# Reading an antibody interface on the toxin CcdB

The target is CcdB from Mesorhizobium, a member of a family of bacterial toxins from toxin–antitoxin systems. The site combines a proline-rich loop, a neighbouring loop, parts of nearby strands and a helix near the C-terminus.

Target sequence: MARYDVFAGRVEGSYLLDVQSDLLDDFKTRVVIPLLPITMTPPPMRKLHPILEINGRKLIMATHLIATVPAKELGESRLNITRHHDDIVAALDMLFQGF

The binder is an antibody Fv with a heavy chain (HC) and a light chain (LC).

Starting design: VH: EVQLVESGGGLVKPGGSLKLSCTASGFTLSDYIMSWVRQTPEKRLEWVAFIVNVGDTKYYPDTVKGRFTISRDNAENTLYLQMSSLKSEDTAIYYCARYDFEQGFYWGLGTTLTVSS VL: DIQMTQSPSSLSASLGGRVTITCKASQDIDGNVAWYQHKPGKGPRLLIHYASILQPGIPSRFSGSGSGRDYSFSISNLEPEDVATYYCLQYYDLLSFGAGTKLELK

Here is the predicted structure of the unmutated complex.
């Protein structure tokens, strides 16, 4: 597993984004954030909930729903979105730092 | 059943201070993004404060930054808005609101603040 | 902070007619606009988000469009229940509402 790997979510059309540092790959848990279809929710704050384009689809990063899950429950990585690093980090900074 | 009940409004002189409360029932307030929104006498809606459920990070528009503080008490399941250096333009009905992914914001009943000499 | 300039402040229109309300943002907001309906005695109701995405259960006679700084909201085939005040909301950087548009029937 690697940072910014994307896994299938619980609901069709949703996914889980791994935001855990690669230095922690041996942990039995992963820190994940849901990626939700834009049509399912209104985003109240674009900087906290960036809209990420992934394989031609627009997904909302629901940063405030950050959670820890057992690594064995994540299945196979579908892709990696390291190219969205700046948006992801800005959202995490807004969640934790306020700027 | 989800409910949000605001209280603590009243009449305050310019330069004064007041603390509003919003008591939540039917859900755990600290699990949600919470906000304060006000409606002016002219029927304008203005966002006032925002608190993120993780890390208690807080955001304000420039109009109230430095004068207003949003906070919460997890034990009382209650959201607060501490207001100071009040101005006549702060006169409004103040609503607390919960962010809801299915319906956007869920709004409380409102409490009225009047700032008048 | 991002300013939302909403026009007009009030409208009067006939049943079955069409109205259009506009909002102009003080900067490019990349479609991050929602439209709310507010009736007396009720909380605001989300109609449209991301400029044009209609919320589930909202009739298709409501529509939205726009890009950059310029956004529009329209109601076609007006019905009596559409009497309300309508607000735009930007959520590109924090939150800002437009001043509202009061819709009345002739």
């Amino acid at each position: 597993m690697a940072r910014y790997d994307v896994f299938a979510g619980r609901v069709e059309g949703s996914y889980l984004l791994d935001v855990q540092s690669d230095l922690l790959d041996d942990f039995k848990t992963r820190v994940v954030i849901p990626l939700l279809p834009i049509t399912m929710t209104p985003p109240p704050m674009r900087k906290l909930h960036p809209i990420l384009e992934i394989n031609g689809r627009k997904l909302i990063m629901a940063t405030h729903l950050i959670a820890t899950v057992p690594a064995k429950e994540l299945g196979e990585s579908r892709l990696n979105i390291t190219r969205h690093h700046d948006d992801i980090v800005a959202a995490l900074d807004m969640l934790f730092q306020g700027f | 059943e989800v409910q949000l009940v605001e209280s603590g409004g009243g009449l305050v002189k310019p330069g004064g201070s007041l603390k509003l409360s919003c008591t939540a029932s039917g859900f755990t307030l600290s699990d949600y993004i919470m906000s304060w929104v006000r409606q002016t006498p002219e029927k304008r809606l203005e966002w006032v404060a925002f608190i993120v459920n993780v890390g208690d990070t807080k955001y304000y528009p420039d109009t109230v930054k430095g004068r207003f503080t949003i906070s919460r008490d997890n034990a009382e399941n209650t959201l607060y808005l501490q207001m100071s250096s009040l101005k006549s333009e702060d006169t409004a009905i103040y609503y607390c609101a919960r962010y809801d992914f299915e319906q956007g914001f869920y709004w409380g009943l409102g409490t009225t603040l009047t700032v008048s000499s | 902070d991002i300013q939302m300039t909403q026009s007009p402040s009030s409208l009067s229109a006939s049943l079955g007619g069409r109205v259009t309300i506009t909002c102009k943002a003080s900067q490019d907001i990349d479609g991050n606009v929602a439209w709310y309906q507010h009736k007396p005695g009720k909380g605001p109701r989300l109609l449209i988000h991301y400029a044009s995405i209609l919320q589930p259960g909202i009739p298709s006679r409501f529509s939205g469009s726009g890009s950059g700084r310029d956004y529009s909201f329209s109601i076609s085939n007006l019905e009596p229940e559409d009497v309300a005040t309508y607000y735009c909301l930007q959520y590109y950087d924090l939150l800002s509402f437009g001043a509202g548009t009061k819709l009345e029937l002739k």

Numbering runs sequentially along each chain, and residues without an HC or LC label belong to the target. Each mutant is compared with the reference, meaning the best design so far. All structures and binding outcomes here are computational estimates, and none has been measured.

## HC I33T

Would HC I33T likely compromise the binder's hold on the target? Yes, the predicted hold weakens.

In the reference, HC Ile33 of CDR-H1 packs against His64. The mutant has no reliably modelled pose, so its contacts are unknown. Threonine is smaller and more polar, and probably covers the histidine ring less well.

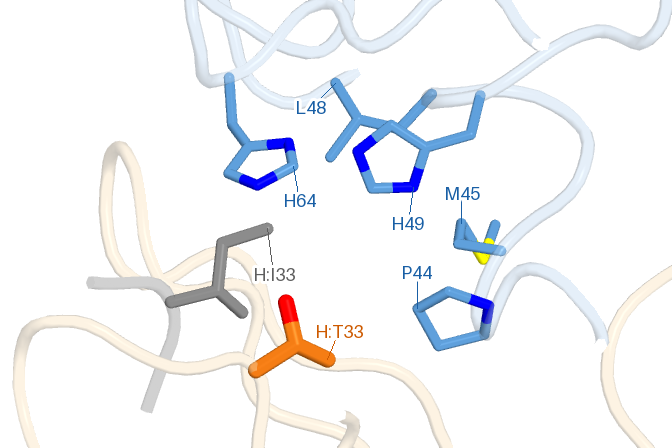
HC I33T near Pro44, Met45 and His64, with the old side chain in gray, the new one in orange and target residues in blue. The close-ups each come from a single predicted structure, whose polar contacts are dashed; only those that persist from model to model count as bonds in the text.

## LC D30Y

Imagine a mutant that differs from the reference only by LC D30Y. How would its affinity compare? Its predicted affinity is far lower.

LC Asp30 in CDR-L1 forms a salt bridge with Arg46, which a neutral, bulky tyrosine cannot reproduce. The mutant cannot be placed on the target with confidence, but losing the charge pair is a plausible cause.

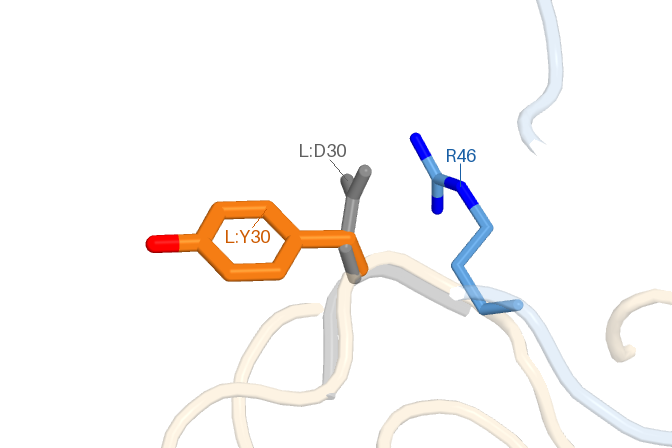
LC D30Y beside Arg46, with the mutant laid onto the reference pose.

## LC Y91R

What does LC Y91R do to the interaction with the target? It is predicted to loosen it greatly.

LC Tyr91 in CDR-L3 lies against Pro43 and Pro44, and its backbone hydrogen-bonds to that of Arg46. No dependable pose emerges for the mutant. Arginine probably suits this spot poorly because it replaces a ring that packs well on prolines and brings positive charge near Arg46.

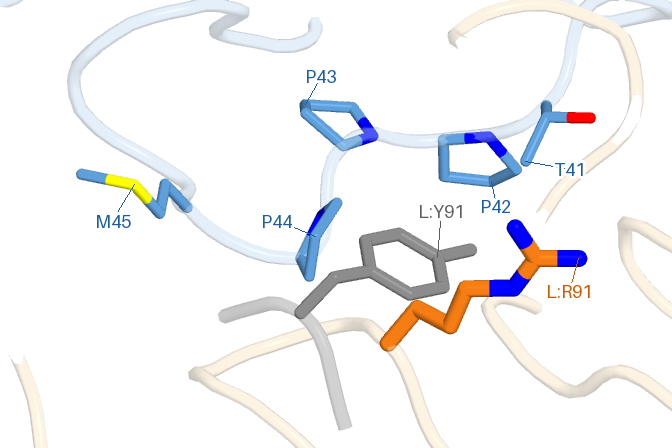
LC Y91R beside the target stretch from Thr41 to Met45.

## HC Y99L

Is HC Y99L likely to weaken the binder's grip? Yes, the computed grip is weaker.

HC Tyr99 in CDR-H3 packs on Pro44 and His64 and hydrogen-bonds to the Pro42 backbone. Leucine remains hydrophobic but has neither the flat ring nor the hydroxyl. Either loss could matter, and the mutant's pose is too uncertain to separate them.

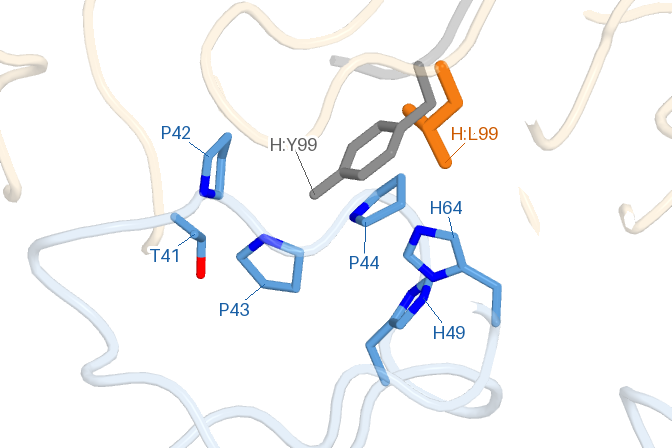
HC Y99L with Pro42, Pro44 and His64 among the surrounding target residues.

## HC V52T

Suppose the only change is HC V52T. How would affinity compare with the reference? It is predicted to be much lower.

HC Val52 in CDR-H2 only grazes Leu48 and Leu95, and the mutant yields no trustworthy pose. Such light contacts do not explain so large a drop. Threonine has nearly the shape of valine, so its hydroxyl may be unwelcome among nonpolar neighbours or may unsettle the CDR.

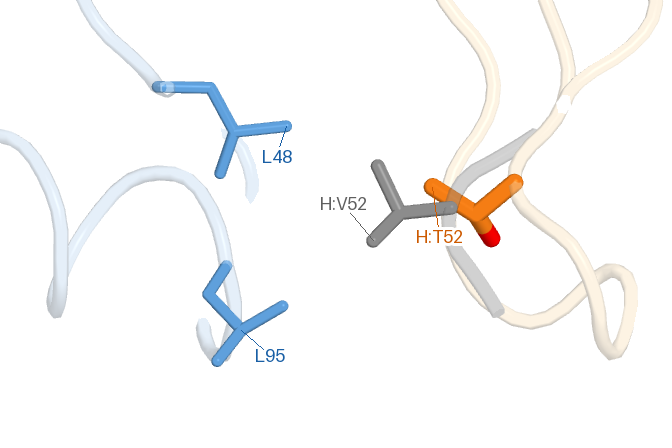
HC V52T near Leu48 and Leu95.

## HC Y99R

How does HC Y99R affect the interaction? The modelled interaction becomes far looser.

The substitution removes the ring of HC Tyr99 from Pro44 and His64, along with the group that bonds to the Pro42 backbone. Where the mutant sits is unclear. Arginine fares worse than leucine, suggesting that a charge among these rings adds a penalty beyond the loss of tyrosine.

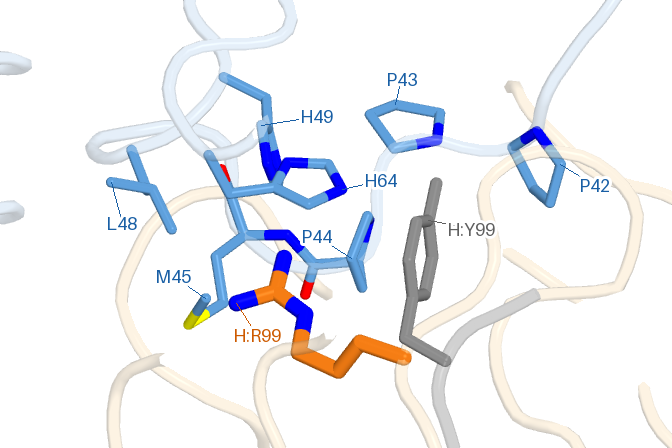
HC Y99R near Pro42, Pro44 and His64, with the mutant laid onto the reference pose.

## LC N32D and LC L94F

Would LC N32D together with LC L94F compromise the hold? That is unlikely, as the predicted hold tightens. This mutant becomes the reference.

LC Asn32 in CDR-L1 packs on Arg46. Aspartate keeps that contact and adds a salt bridge, joining LC Asp30 around the same positive charge. In CDR-L3, LC Leu94 merely brushes Met94, whereas phenylalanine packs on both Met45 and Met94. Elsewhere, HC Phe50 gains packing on Pro44 and HC Thr57 loses it on Gly98.

Both substitutions make chemical sense, but they arrive together, so neither can take the credit alone.

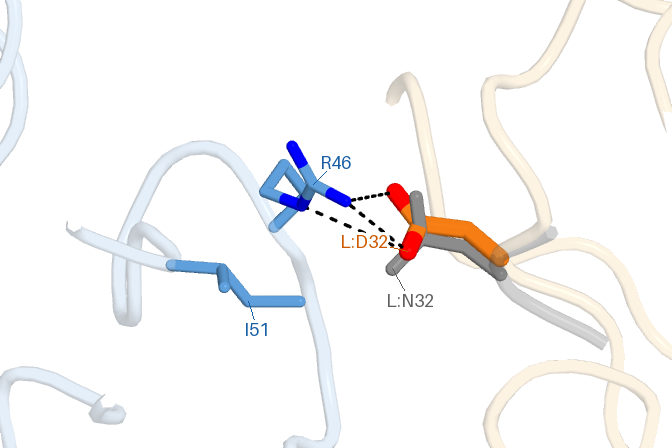
LC N32D near Arg46 and Ile51.

## LC L95P

Picture the new reference with only LC L95P added. How would its affinity compare? Predicted affinity is higher, and the substitution is carried forward.

LC Leu95 in CDR-L3 makes glancing contact with Pro44, and proline touches Pro44 and Met45 just as lightly. Meanwhile, HC Phe101 loses its packing on Leu65, as does LC Phe94 on Met45. The contacts do not account for the gain. Proline restricts the backbone and may steady CDR-L3 in a useful shape.

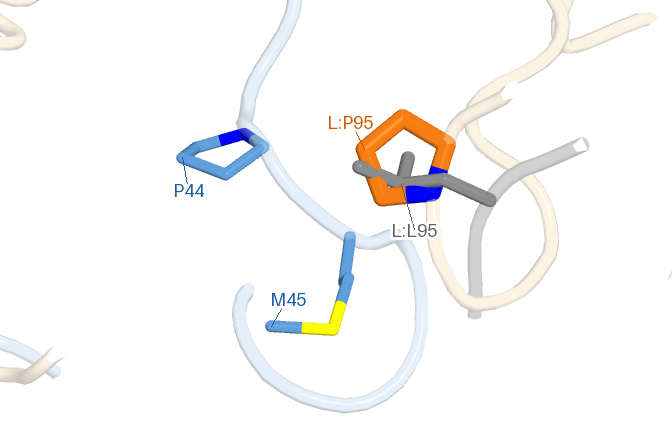
LC L95P near Pro44 and Met45.

## HC V52T in the current reference

What does HC V52T do to the interaction once the LC substitutions are in place? It is predicted to loosen it sharply.

HC Val52 now packs on Leu95, while the threonine mutant again has no credible pose. The similar result in both backgrounds suggests that this position prefers a nonpolar side chain.

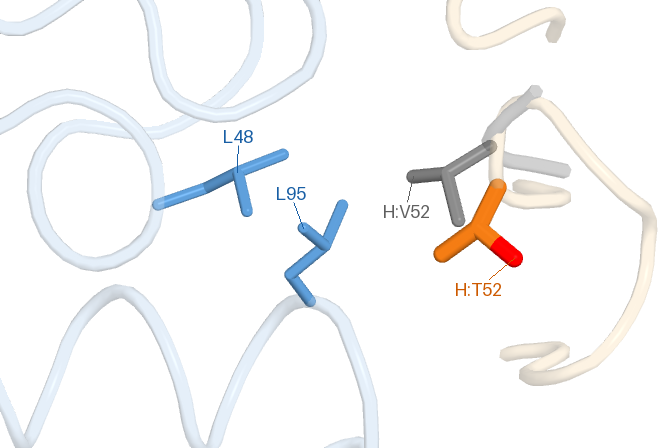
HC V52T near Leu48 and Leu95, with the mutant laid onto the reference pose.

## HC T57V

Would HC T57V likely undermine the hold? Yes, the hold is expected to weaken.

HC Thr57 in CDR-H2 hydrogen-bonds to the backbone of Leu95 in the target's helix. Valine, with a methyl in place of the hydroxyl, loses that bond and packs on Phe96 instead. HC Phe101 also regains contact with Leu65. The added packing apparently does not make up for the hydrogen bond.

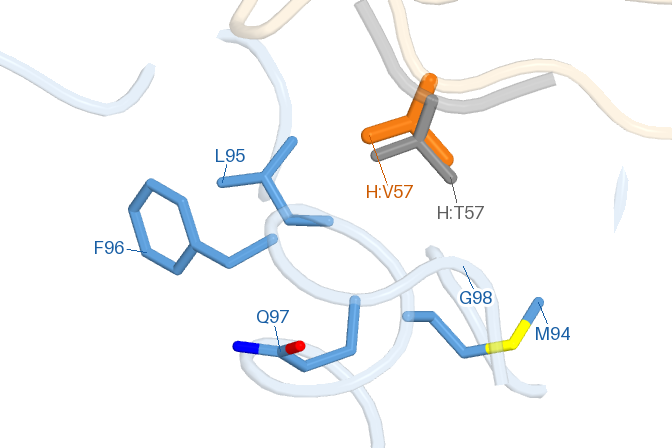
HC T57V beside the target stretch from Met94 to Gly98.

## LC D30E

Consider a mutant that differs only by LC D30E. Where would its affinity stand? Predicted affinity is roughly unchanged, and the reference stays.

Glutamate keeps the salt bridge that LC Asp30 makes with Arg46, and HC Phe101 picks up packing on Leu65. Set beside the tyrosine mutant, this suggests that negative charge matters more here than exact length.

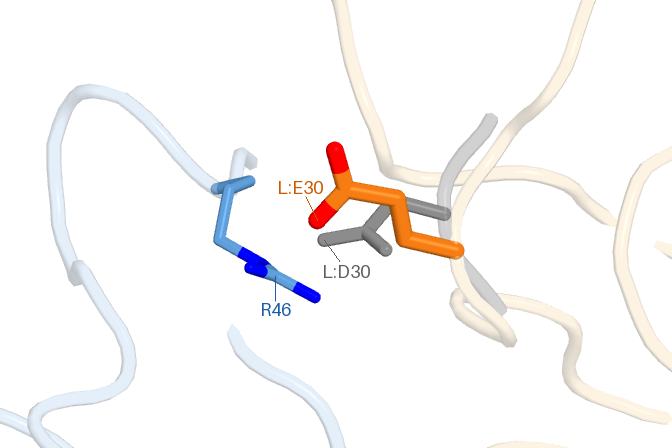
LC D30E beside Arg46.

## HC I33L

What effect does HC I33L have on the interaction? It tightens the modelled interaction, and this mutant becomes the reference.

HC Ile33 packs on His64, whereas leucine reaches both His64 and Pro44. Elsewhere, HC Phe101 gains packing on Leu65 and HC Val54 loses it on Leu95. Leucine branches farther from the backbone, which probably lets it fit between the target's rings while keeping the nonpolar bulk that threonine lacks.

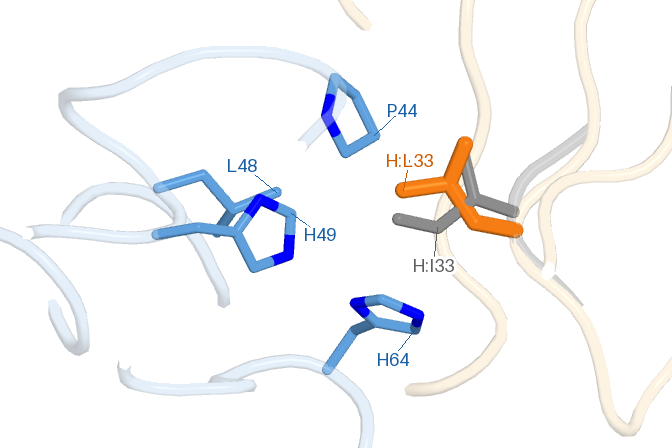
HC I33L near Pro44, Leu48, His49 and His64.

## HC T57A

Is HC T57A likely to compromise the hold? Yes, the predicted hold is weaker.

In this reference, HC Thr57 both packs on Leu95 and hydrogen-bonds to its backbone. Alanine does neither and only skims Met94, Leu95 and Gly98. Valine and alanine differ in size but both lose the bond, which points to the hydroxyl as the useful feature.

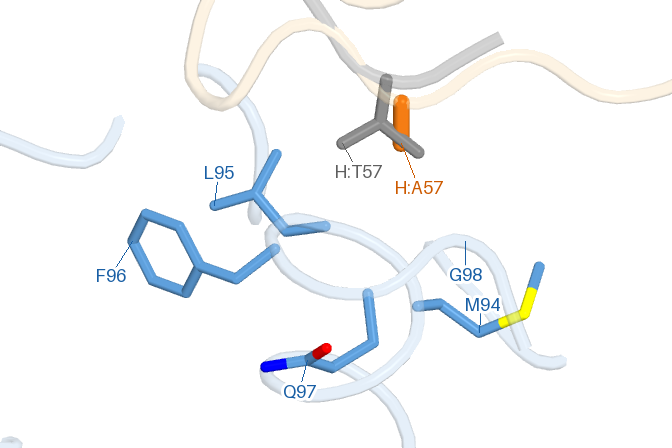
HC T57A beside the target stretch from Met94 to Gly98.

## LC D30E in the current reference

Imagine adding LC D30E now that HC Leu33 is present. How would affinity compare? The computed affinity is comparable, so LC Asp30 is retained.

Either acid forms the salt bridge with Arg46. HC Tyr99 loses packing on Pro42 in the mutant, with no clear overall cost. The flexible arginine side chain can probably accommodate both lengths.

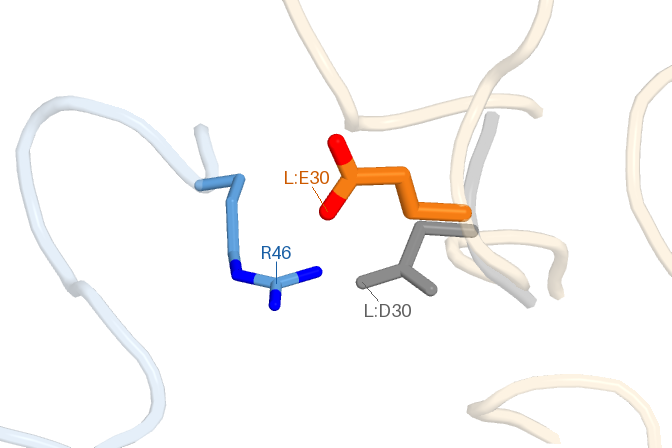
LC D30E beside Arg46.

## LC Y91F

What does LC Y91F do to the interaction? It is predicted to loosen it.

LC Tyr91 now packs on Pro42 and Pro43. Phenylalanine keeps the Pro42 contact and the backbone hydrogen bond to Arg46 but loses Pro43, while LC Pro95 gains packing on Pro44. The tyrosine hydroxyl has no evident hydrogen-bond partner on the target, so it may help by extending or positioning the ring. Losing it costs less than the change to arginine does.

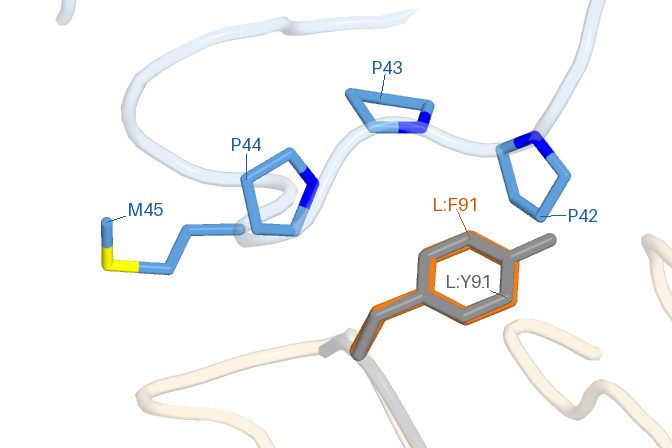
LC Y91F beside Pro42, Pro43, Pro44 and Met45.

## HC V54I

Would HC V54I likely weaken the hold? Probably not, as the predicted hold is about the same. The reference is kept.

HC Val54 in CDR-H2 packs on Ile66 in this reference, and isoleucine does likewise. The extra carbon finds no new partner, so the position seems to tolerate a little more bulk without rewarding it.

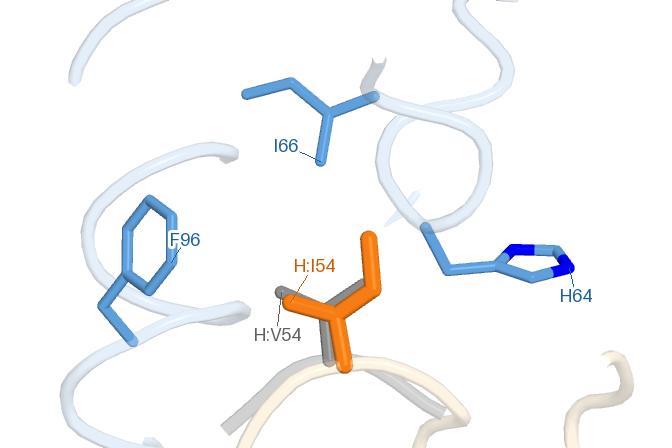
HC V54I near His64, Ile66 and Phe96.

## HC V52T and HC D56N

Suppose a mutant carries both HC V52T and HC D56N. How would its affinity compare? Predicted affinity is lower than that of the reference, and neither substitution is kept.

HC Val52 packs on Leu95, which threonine only brushes. HC Asp56, also in CDR-H2, has no persistent target contact, and asparagine lightly touches Leu95 and Phe96. Other contacts disappear: HC Leu33 with Pro44, HC Val54 with Ile66, and the hydrogen bond from HC Asn53 to the His64 backbone.

The loss fits the earlier HC V52T mutants, though it is milder. HC D56N is never tried alone and the background has changed, so its contribution is unknown.

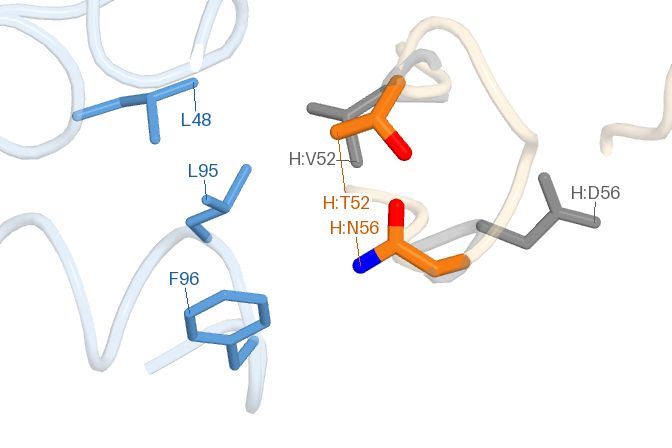
HC V52T and HC D56N near Leu48, Leu95 and Phe96.

## The resulting design

The best design overall carries HC I33L, LC N32D, LC L94F and LC L95P. It is predicted to bind far better than the starting design, and its interface is modelled with confidence.

Final sequence: VH: EVQLVESGGGLVKPGGSLKLSCTASGFTLSDYLMSWVRQTPEKRLEWVAFIVNVGDTKYYPDTVKGRFTISRDNAENTLYLQMSSLKSEDTAIYYCARYDFEQGFYWGLGTTLTVSS VL: DIQMTQSPSSLSASLGGRVTITCKASQDIDGDVAWYQHKPGKGPRLLIHYASILQPGIPSRFSGSGSGRDYSFSISNLEPEDVATYYCLQYYDFPSFGAGTKLELK

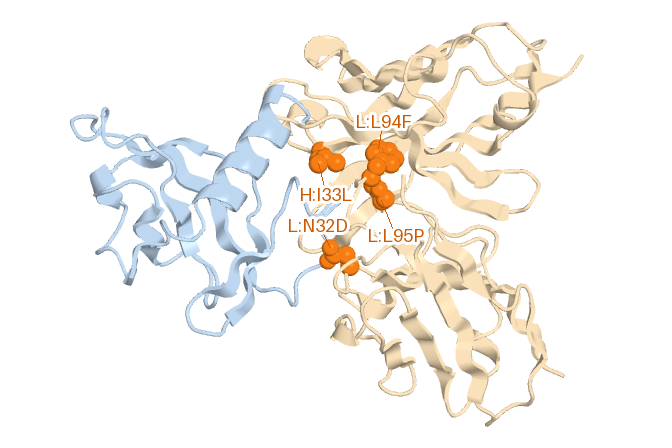
The whole final complex, with the target in pale blue, the binder in pale orange and side chains that differ from the start as orange spheres.

## What this target wants from a binder

The predictions favor rings and well-fitted nonpolar side chains around Pro42 to Pro44 and His64. Tyrosine is preferred to the alternatives tried at HC 99 and LC 91, and leucine at HC 33. HC Phe101, HC Phe50, HC Tyr59, LC His49 and LC Tyr50 also carry much of the modelled interface, although no mutant tests them.

At Arg46, the predictions favor negative charge, with either aspartate or glutamate at LC 30. LC Asp32 adds a salt bridge there, but its benefit is seen only together with LC Phe94. Proline is favored at LC 95, possibly for its effect on loop shape.

Near the target's helix, the favored pairing is a nonpolar valine at HC 52 and a threonine at HC 57 that hydrogen-bonds to the Leu95 backbone. HC 54 accepts valine or isoleucine.

The changes predicted to cost most, and so to avoid, are arginine at HC 99 or LC 91, tyrosine at LC 30 and threonine at HC 52. Threonine at HC 33 and removal of the hydroxyl at HC 57 or LC 91 are also disfavored.